User: Which surface of the target does this antibody Fv cover? The target is a TrmH family RNA methyltransferase from Caulobacteraceae, possibly just one domain of it.

Target: MSDFAPPVVILDKPQLAENIGAVARVMANFGLVDLRLVAPRDGWPQDRAWASASGADWVLDDLRVFDSVAEAVSDLE

Starting binder: VH: EVQLQESGPSLVKPSQTLSLTCSVTGDSVRGRLLSWIRKFPGNKLEYMGYIYGSDNIDYHPSLKSRISITRDTSKNQYYLQLNSVTTEDTATYYCASGFLRVWGAGTTVTVSS VL: DIVLTQSPATLSVTPGDSVSLSCRASQSVYSSLHWYQQKSHESPRLLIKYANQLMSGIPSRFSGSGSGTDFTLSINSVETEDFGMYFCQQSHSTPYTFGGGTKLEIK

The predicted pose of the binder on its target:
Amino acid sequence: MSDFAPPVVILDKPQLAENIGAVARVMANFGLVDLRLVAPRDGWPQDRAWASASGADWVLDDLRVFDSVAEAVSDLE
Amino acid sequence: EVQLQESGPSLVKPSQTLSLTCSVTGDSVRGRLLSWIRKFPGNKLEYMGYIYGSDNIDYHPSLKSRISITRDTSKNQYYLQLNSVTTEDTATYYCASGFLRVWGAGTTVTVSS
Amino acid sequence: DIVLTQSPATLSVTPGDSVSLSCRASQSVYSSLHWYQQKSHESPRLLIKYANQLMSGIPSRFSGSGSGTDFTLSINSVETEDFGMYFCQQSHSTPYTFGGGTKLEIK
């Protein structure tokens, strides 16, 4: 099957953990599953992200973290 | 499905370095957070530390001077190194991912002369 | 370090009994408290995350409650496969820590 993979969401240098959680919640509403962080300013994991992700914490549980955008997109065409 | 499996020696002498490997199948280790946990005799669990990204780490303060957690994405593996072991390091060692949702089977390491 | 104190250390019950296991934190962990089961010769298994969110595939006889410093894992009508160790774990601040465990055993 050659359907397009769902879009990947990449947050470049996110800082506020609550914003990361809000992104995860929006992603869940659109059926998006692949969240990637590049160089999060306060590090990862950050407990407050799960507080704002209500109902979409599985997106946060499986997200990936990279040091650069180039690395984060290296598996994408 | 994601599977994790620990491997390494079952017996290590005091003062030596304990080296363990966590092999991952069913998922790429690229960008993932991986934790190491150990269970002592007597059922006490200790969260040893984690790695995410290339070299972003957090170690338990009591282990910081002698622990190293690394990964090799080309081999899809994580590694634990614990220097200068004593008999107090005798434990079953686990790797875990997905914020401890997925655990390896565990490997028991005895530190003894 | 946040200390998690579990009580009782051992709980002896007959299948069909309902039980509650306590986990108390030395400072608030808000809702960042998780429960694990470990049966003999098995790896730990995540039962409940964030105080009260039952994991997929875990029987509905398990439930969690609490916030802040005082948390409870409840099992309605214990079944024979439920015997083993139960641990709480906090993810509010590093180092993440586990409680000392409660052994659930057959009377």
């Amino acid at each position: 099957m050659s359907d397009f993979a769902p879009p990947v969401v990449i947050l470049d240098k996110p800082q506020l953990a609550e914003n990361i959680g809000a992104v995860a919640r929006v992603m869940a509403n659109f059926g998006l599953v692949d969240l990637r962080l590049v160089a999060p300013r306060d590090g990862w994991p950050q407990d407050r992200a799960w507080a704002s992700a209500s109902g979409a914490d599985w997106v946060l549980d499986d997200l990936r973290v990279f040091d650069s955008v180039a690395e984060a997109v290296s598996d994408l065409e | 499905e994601v599977q994790l499996q620990e491997s390494g020696p079952s017996l290590v002498k005091p003062s030596q370095t304990l080296s363990l490997t966590c092999s991952v199948t069913g998922d790429s280790v690229r960008g993932r957070l991986l934790s190491w946990i150990r269970k002592f005799p007597g059922n006490k669990l200790e969260y040893m530390g984690y790695i995410y990204g290339s070299d972003n780490i957090d170690y338990h303060p009591s282990l910081k001077s002698r622990i190293s957690i690394t990964r090799d994405t080309s081999k899809n593996q994580y590694y634990l190194q614990l220097n200068s072991v004593t008999t107090e390091d005798t434990a079953t060692y686990y790797c875990a991912s997905g914020f401890l949702r997925v655990w390896g089977a565990g490997t028991t390491v005895t530190v003894s002369s | 370090d946040i200390v998690l104190t579990q009580s009782p250390a051992t709980l002896s019950v007959t299948p069909g009994d309902s039980v509650s296991l306590s986990c108390r934190a030395s400072q608030s962990v808000y809702s960042s408290l998780h429960w694990y089961q470990q049966k003999s010769h098995e790896s730990p298994r995540l039962l409940i995350k964030y105080a009260n969110q039952l994991m997929s595939g875990i029987p509905s006889r398990f439930s969690g409650s609490g916030s802040g410093t005082d948390f409870t894992l409840s099992i309605n009508s214990v079944e024979t496969e439920d015997f083993g160790m139960y641990f709480c774990q906090q993810s509010h601040s590093t180092p993440y820590t586990f409680g000392g465990g409660t052994k659930l055993e057959i009377k």

Advisor: It covers a strand around R64, V65 and F66, a patch formed by W44, P45 and W50, and surrounding acidic residues, including D47, D61, D62, D67, E71 and D75. These structures and all the binding changes are computational predictions, not observations.

Binder residues are marked HC for heavy chain or LC for light chain, and unmarked residues are the target's. Numbering runs sequentially along each chain. Each step is compared with the baseline, the best design so far.

User: Quick question: do HC R32H, HC Y50H and HC F99Y together make the binder bind better?

Advisor: No, predicted binding is worse. HC H32 still lies against R64 but lacks the arginine's hydrogen bond to the D62 backbone. HC H50 keeps the contact with P45, and HC Y99 adds a hydrogen bond to W44. Elsewhere, HC R30 loses its packing against D75. No single mutation can be blamed, and the starting design remains the baseline.

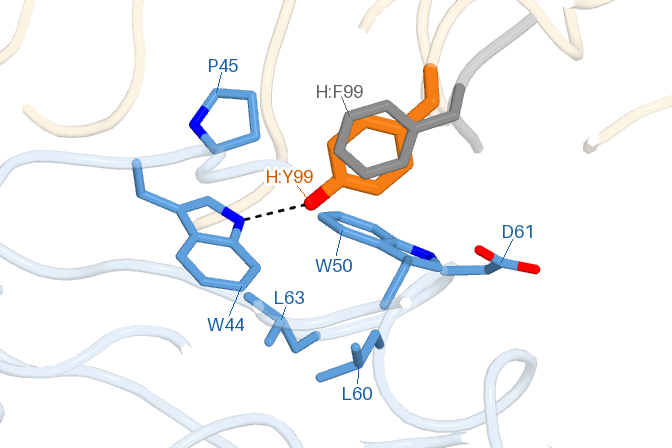
HC F99Y is shown near W44, P45, W50 and D61, with the old side chain gray, the new one orange and target residues blue. Each close-up shows one of several predicted models, with close polar atoms joined by dashes; only those that persist from model to model count as bonds in the text.

User: Does HC G53L tend to improve or spoil binding?

Advisor: It tends to spoil it in the predictions. The glycine in CDR-H2 only grazes V65, whereas leucine rests against V65, F66 and D67. Some new contacts form elsewhere, but HC Y52 loses its hydrogen bond to the W44 backbone, and the HC S54 backbone loses its bond to D67. The added bulk probably displaces its neighbours.

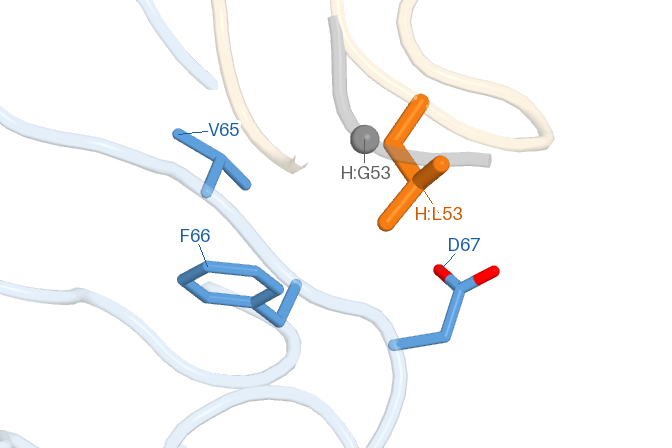
HC G53L is shown with V65, F66 and D67.

User: Is HC G53F an upgrade?

Advisor: No, a predicted downgrade. The ring reaches V65, and HC Y52 and HC R101 gain hydrogen bonds, but HC Y50 comes away from P45 and HC R30 stops packing against D75. As with leucine, a large hydrophobic group here seems to unsettle contacts elsewhere.

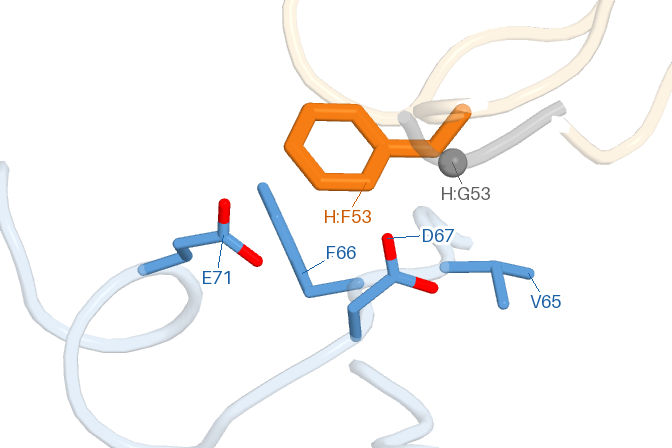
HC G53F is shown with V65, F66, D67 and E71.

User: Does LC S32D make it bind better?

Advisor: No, it is expected to bind worse. This CDR-L1 serine hydrogen-bonds to D47. Aspartate gives up that bond and sets one negative charge against another, which likely outweighs a new bond between HC N56 and D67.

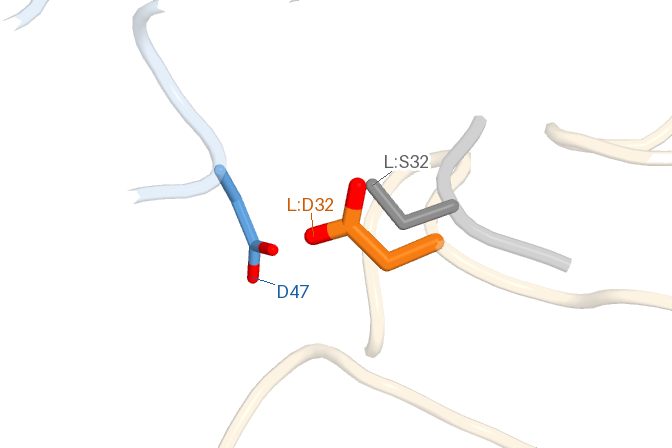
LC S32D is shown beside D47.

User: Would HC G31S improve binding or spoil it?

Advisor: It is predicted to spoil it badly. The CDR-H1 glycine makes a backbone-to-backbone hydrogen bond with V65 in the target's strand. With serine, the binder adopts a different pose, and the residue only brushes D61. That close backbone approach may need glycine's small size or unusual range of backbone angles.

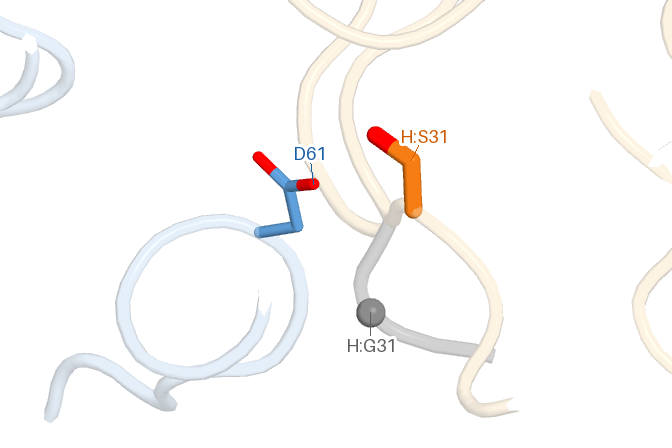
HC G31S is shown near D61, with the old binder laid onto the new pose.

User: Is the combination of HC L33F, HC S54D and HC F99L an upgrade?

Advisor: No, a computed downgrade. HC position 33 trades P45 for W44, while HC L99 keeps P45 and W50 but loses D61. HC D54 gives up the serine's hydrogen bonds to D67, although HC N56 picks one up. An acid is plausibly a poor neighbour for D67, but this step cannot separate the three effects.

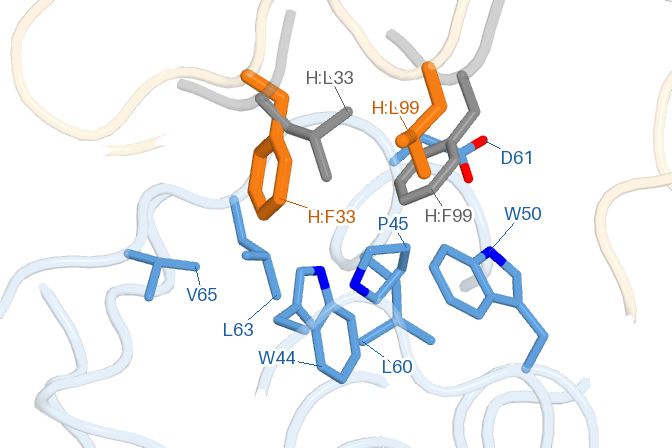
HC F99L and HC L33F are shown with target residues including W44, P45, W50 and D61.

User: Does HC R32W give better binding?

Advisor: No, predicted binding stays about the same, so the arginine stays. In CDR-H1, it bonds to the D62 backbone and lies against the like-charged R64. Tryptophan loses the bond and hardly reaches R64. Relief from charge repulsion might offset those losses.

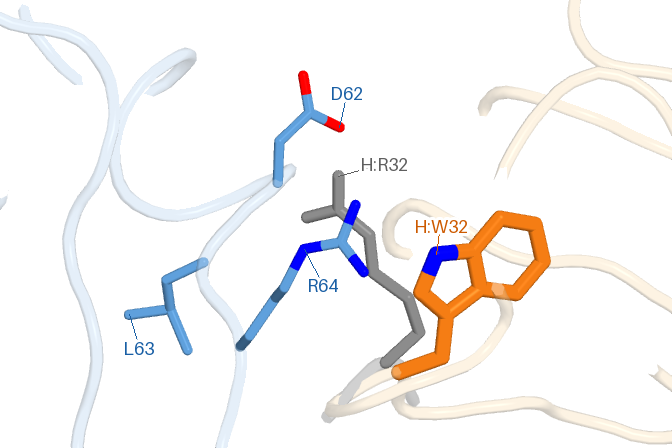
HC R32W is shown with D62, L63 and R64.

User: And does HC R32I tend to help or harm?

Advisor: It tends to harm predicted binding. Isoleucine also loses the D62 bond and only skims R64. It removes the same positive charge as tryptophan, so charge relief is not the whole story, and the contacts do not explain why the two differ.

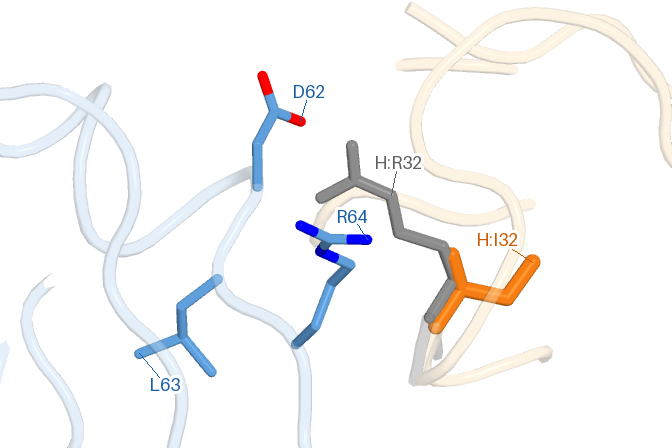
HC R32I is shown with D62, L63 and R64.

User: Are HC Y52Q, HC D55R and HC F99Q together an upgrade?

Advisor: Yes, a predicted upgrade, and all three enter the baseline. In CDR-H2, HC R55 replaces repulsion from D67 with packing and a salt bridge. HC Q52 gives up the tyrosine's contacts with G43 and W44, keeps V65 and hydrogen-bonds to the L63 backbone. In CDR-H3, HC Q99 keeps W50 and D61 but leaves P45.

HC N56 also gains a bond to the W44 backbone, while the HC S54 backbone loses its bond to D67. The charge reversal is an appealing explanation, but no mutation is isolated here.

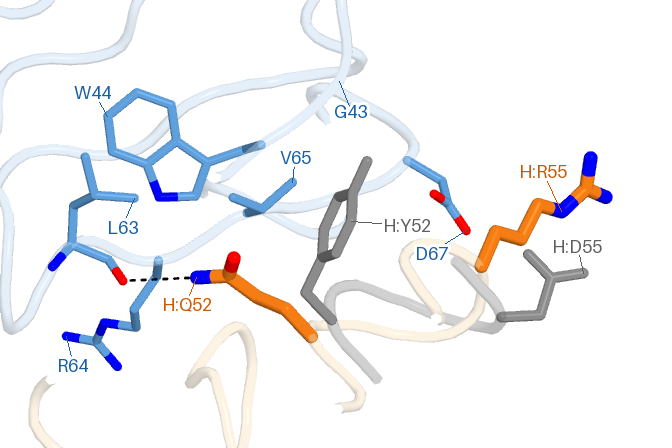
HC Y52Q and HC D55R are shown with target residues including W44, L63, V65 and D67.

User: Does HC S54E make that baseline bind better?

Advisor: No, modelled binding drops. Serine hydrogen-bonds to D67, whereas glutamate makes only marginal contact. As with the earlier aspartate here, an acid seems ill suited to replace a hydroxyl that can donate a bond to the target's carboxylate.

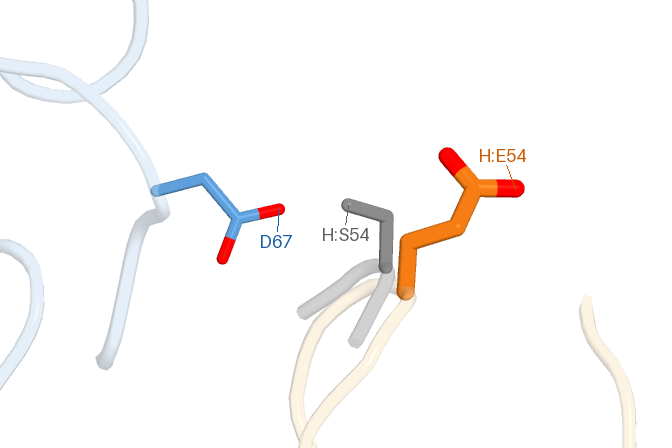
HC S54E is shown beside D67.

User: Does HC R101Q improve or spoil binding?

Advisor: It spoils predicted binding by a wide margin. The CDR-H3 arginine forms a salt bridge with D62, while the shorter, neutral glutamine scarcely meets D61 or D62. Extra packing between LC H92 and D47 does not compensate. This acidic pair appears to need a positive partner.

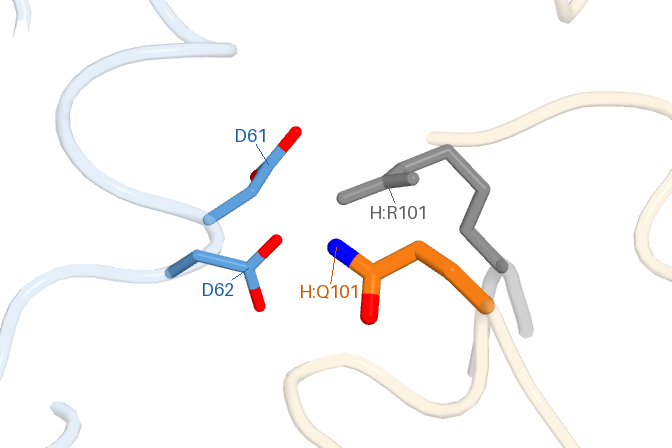
HC R101Q is shown with D61 and D62.

User: Is the set HC Y50T, LC K49R and LC Y96F an upgrade?

Advisor: No, a large predicted downgrade. In this baseline, HC Y50 rests on P45 and bonds to the W44 backbone, and threonine does neither. The framework residue LC K49 forms salt bridges with D57 and D61, but arginine keeps only D61. LC F96 loses a faint contact with P45. HC Q52 and HC N56 also lose their bonds to the target's backbone. The damage is too widespread to assign to one mutation.

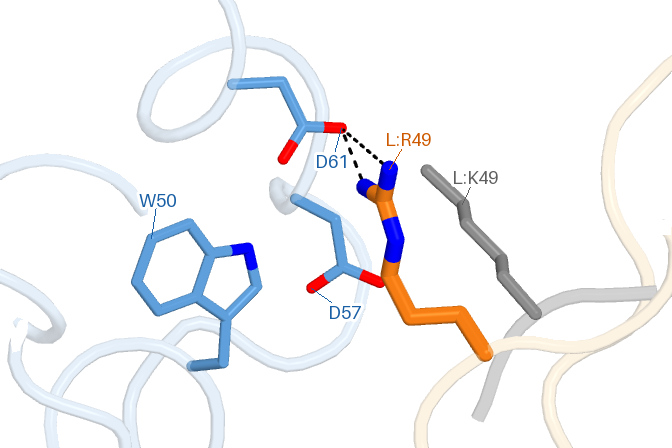
LC K49R is shown with W50, D57 and D61.

User: Does HC G31P make it bind better?

Advisor: No, it is predicted to bind far worse, and no reliable pose emerges, so its contacts are unknown. Proline restricts the backbone and has no amide hydrogen to donate. Together with the serine result, this suggests that the pairing with V65 depends on glycine.

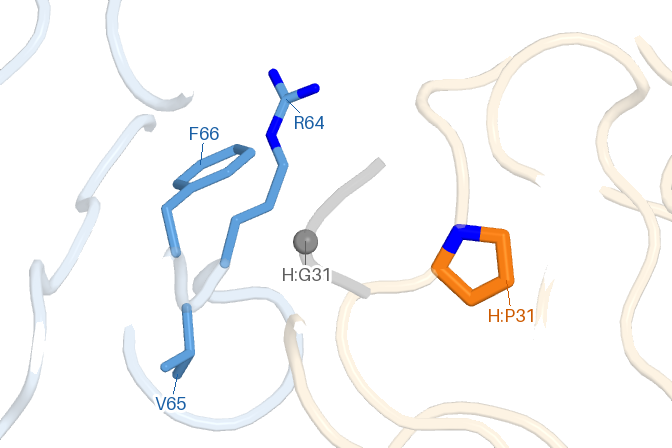
HC G31P is shown near R64, V65 and F66, with the variant laid onto the earlier design's pose.

User: Does HC G53S tend to improve or spoil binding?

Advisor: It tends to improve it in the predictions, and it joins the baseline. Where glycine only grazes V65, serine hydrogen-bonds to D67. The backbones of HC S54 and HC R55 now bond to D67 too, replacing the HC S54 side-chain bond and the HC R55 salt bridge. Unlike leucine or phenylalanine, a small polar residue seems to help the loop cradle this carboxylate.

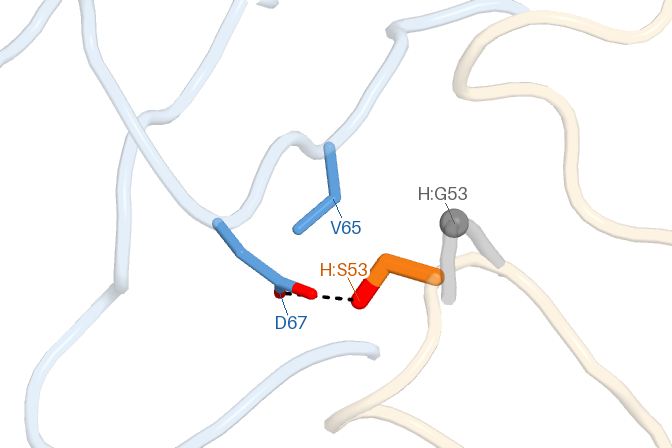
HC G53S is shown with V65 and D67.

User: Is LC H92S an upgrade?

Advisor: No, more of a predicted sidegrade, so histidine stays. The CDR-L3 histidine hydrogen-bonds to D47, which serine hardly reaches. That bond seems to contribute little, perhaps because water can readily take its place.

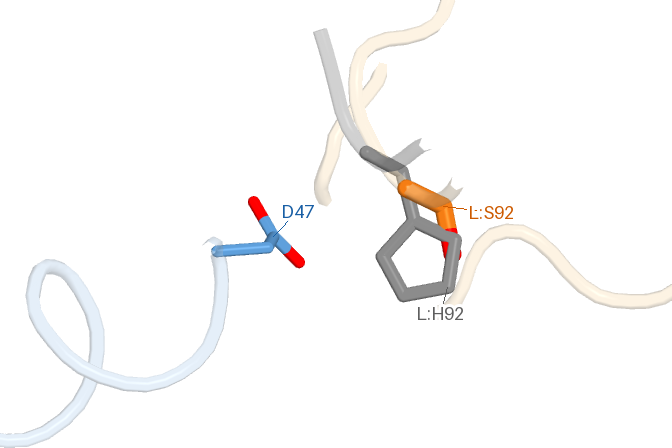
LC H92S is shown beside D47.

User: Does HC G98N give better binding?

Advisor: No, computed binding is worse. At this CDR-H3 position, both glycine and asparagine make only slight contact with D61 and D62, so the contacts do not explain the drop. The loop may prefer glycine's flexibility.

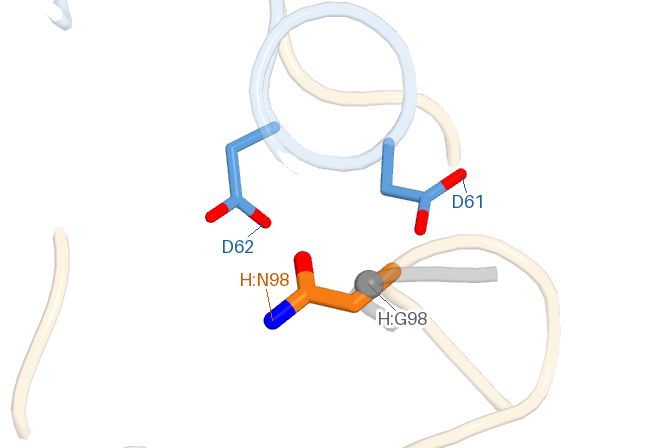
HC G98N is shown with D61 and D62.

User: Does HC Y50T on its own improve or spoil binding?

Advisor: It is expected to spoil it. The tyrosine's packing against P45 and its bond to the W44 backbone both disappear, probably because threonine is too short. LC K49 also loses its salt bridge with D57, while LC Q53 gains a hydrogen bond there. This mutation may therefore account for part of the loss in the earlier set that contains it.

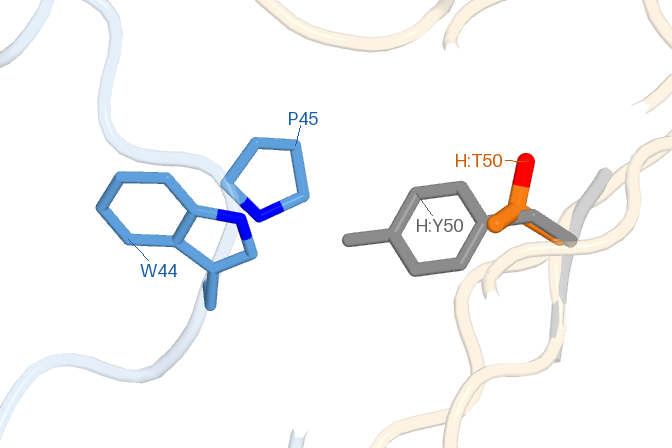
HC Y50T is shown with W44 and P45.

User: Is HC I57F an upgrade?

Advisor: Yes, a predicted upgrade, and it is carried forward. Neither side chain at this CDR-H2 position makes lasting contact with the target, but the neighbouring HC N56 now nestles against W44 and V65. The benefit is probably indirect, through the way the loop is held.

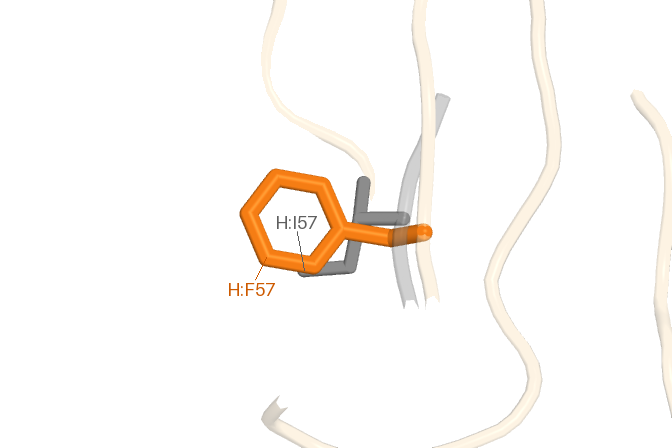
HC I57F is shown, with no target residue close enough to be drawn.

User: Which design is best overall?

Advisor: The one carrying HC Y52Q, HC G53S, HC D55R, HC I57F and HC F99Q, with the light chain unchanged. It is predicted to bind far better than the start, and its interface is modelled with confidence.

Final binder: VH: EVQLQESGPSLVKPSQTLSLTCSVTGDSVRGRLLSWIRKFPGNKLEYMGYIQSSRNFDYHPSLKSRISITRDTSKNQYYLQLNSVTTEDTATYYCASGQLRVWGAGTTVTVSS VL: DIVLTQSPATLSVTPGDSVSLSCRASQSVYSSLHWYQQKSHESPRLLIKYANQLMSGIPSRFSGSGSGTDFTLSINSVETEDFGMYFCQQSHSTPYTFGGGTKLEIK

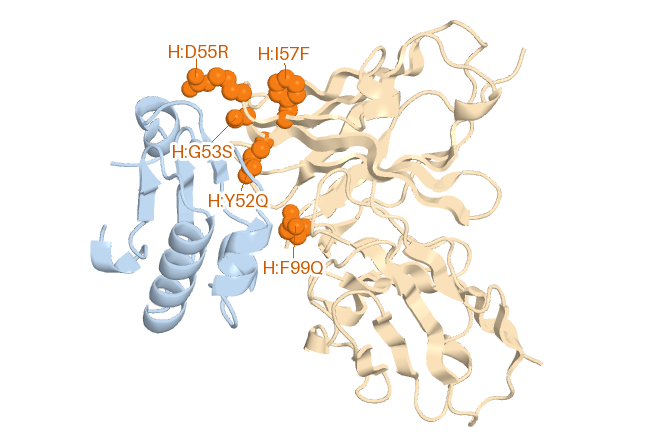
The whole final complex is shown with the target pale blue, the binder pale orange and the side chains that differ from the start as orange spheres.

User: What does this target want from a binder?

Advisor: The predictions favor glycine at HC 31 to pair with the V65 backbone, arginine at HC 101 to meet D62, and tyrosine at HC 50 to reach W44 and P45. Around D67, they favor small hydrogen-bond donors, with serines at HC 53 and HC 54. Serine at LC 32 likewise suits D47. Phenylalanine at HC 57 appears to help from behind the interface, and HC 98 does better as glycine than asparagine.

HC Q52, HC R55 and HC Q99 are supported only as a group. HC R30, facing E71, S74 and D75, and LC K49, facing D57 and D61, fit the pattern of positive residues meeting acidic ones, though neither is tested alone. LC 92 tolerates serine, and HC 32 tolerates tryptophan but does worse with isoleucine.

The predictions argue against acids beside D47 or D67, bulky hydrophobic groups at HC 53, shortening HC Y50, neutralizing HC R101 or replacing HC G31.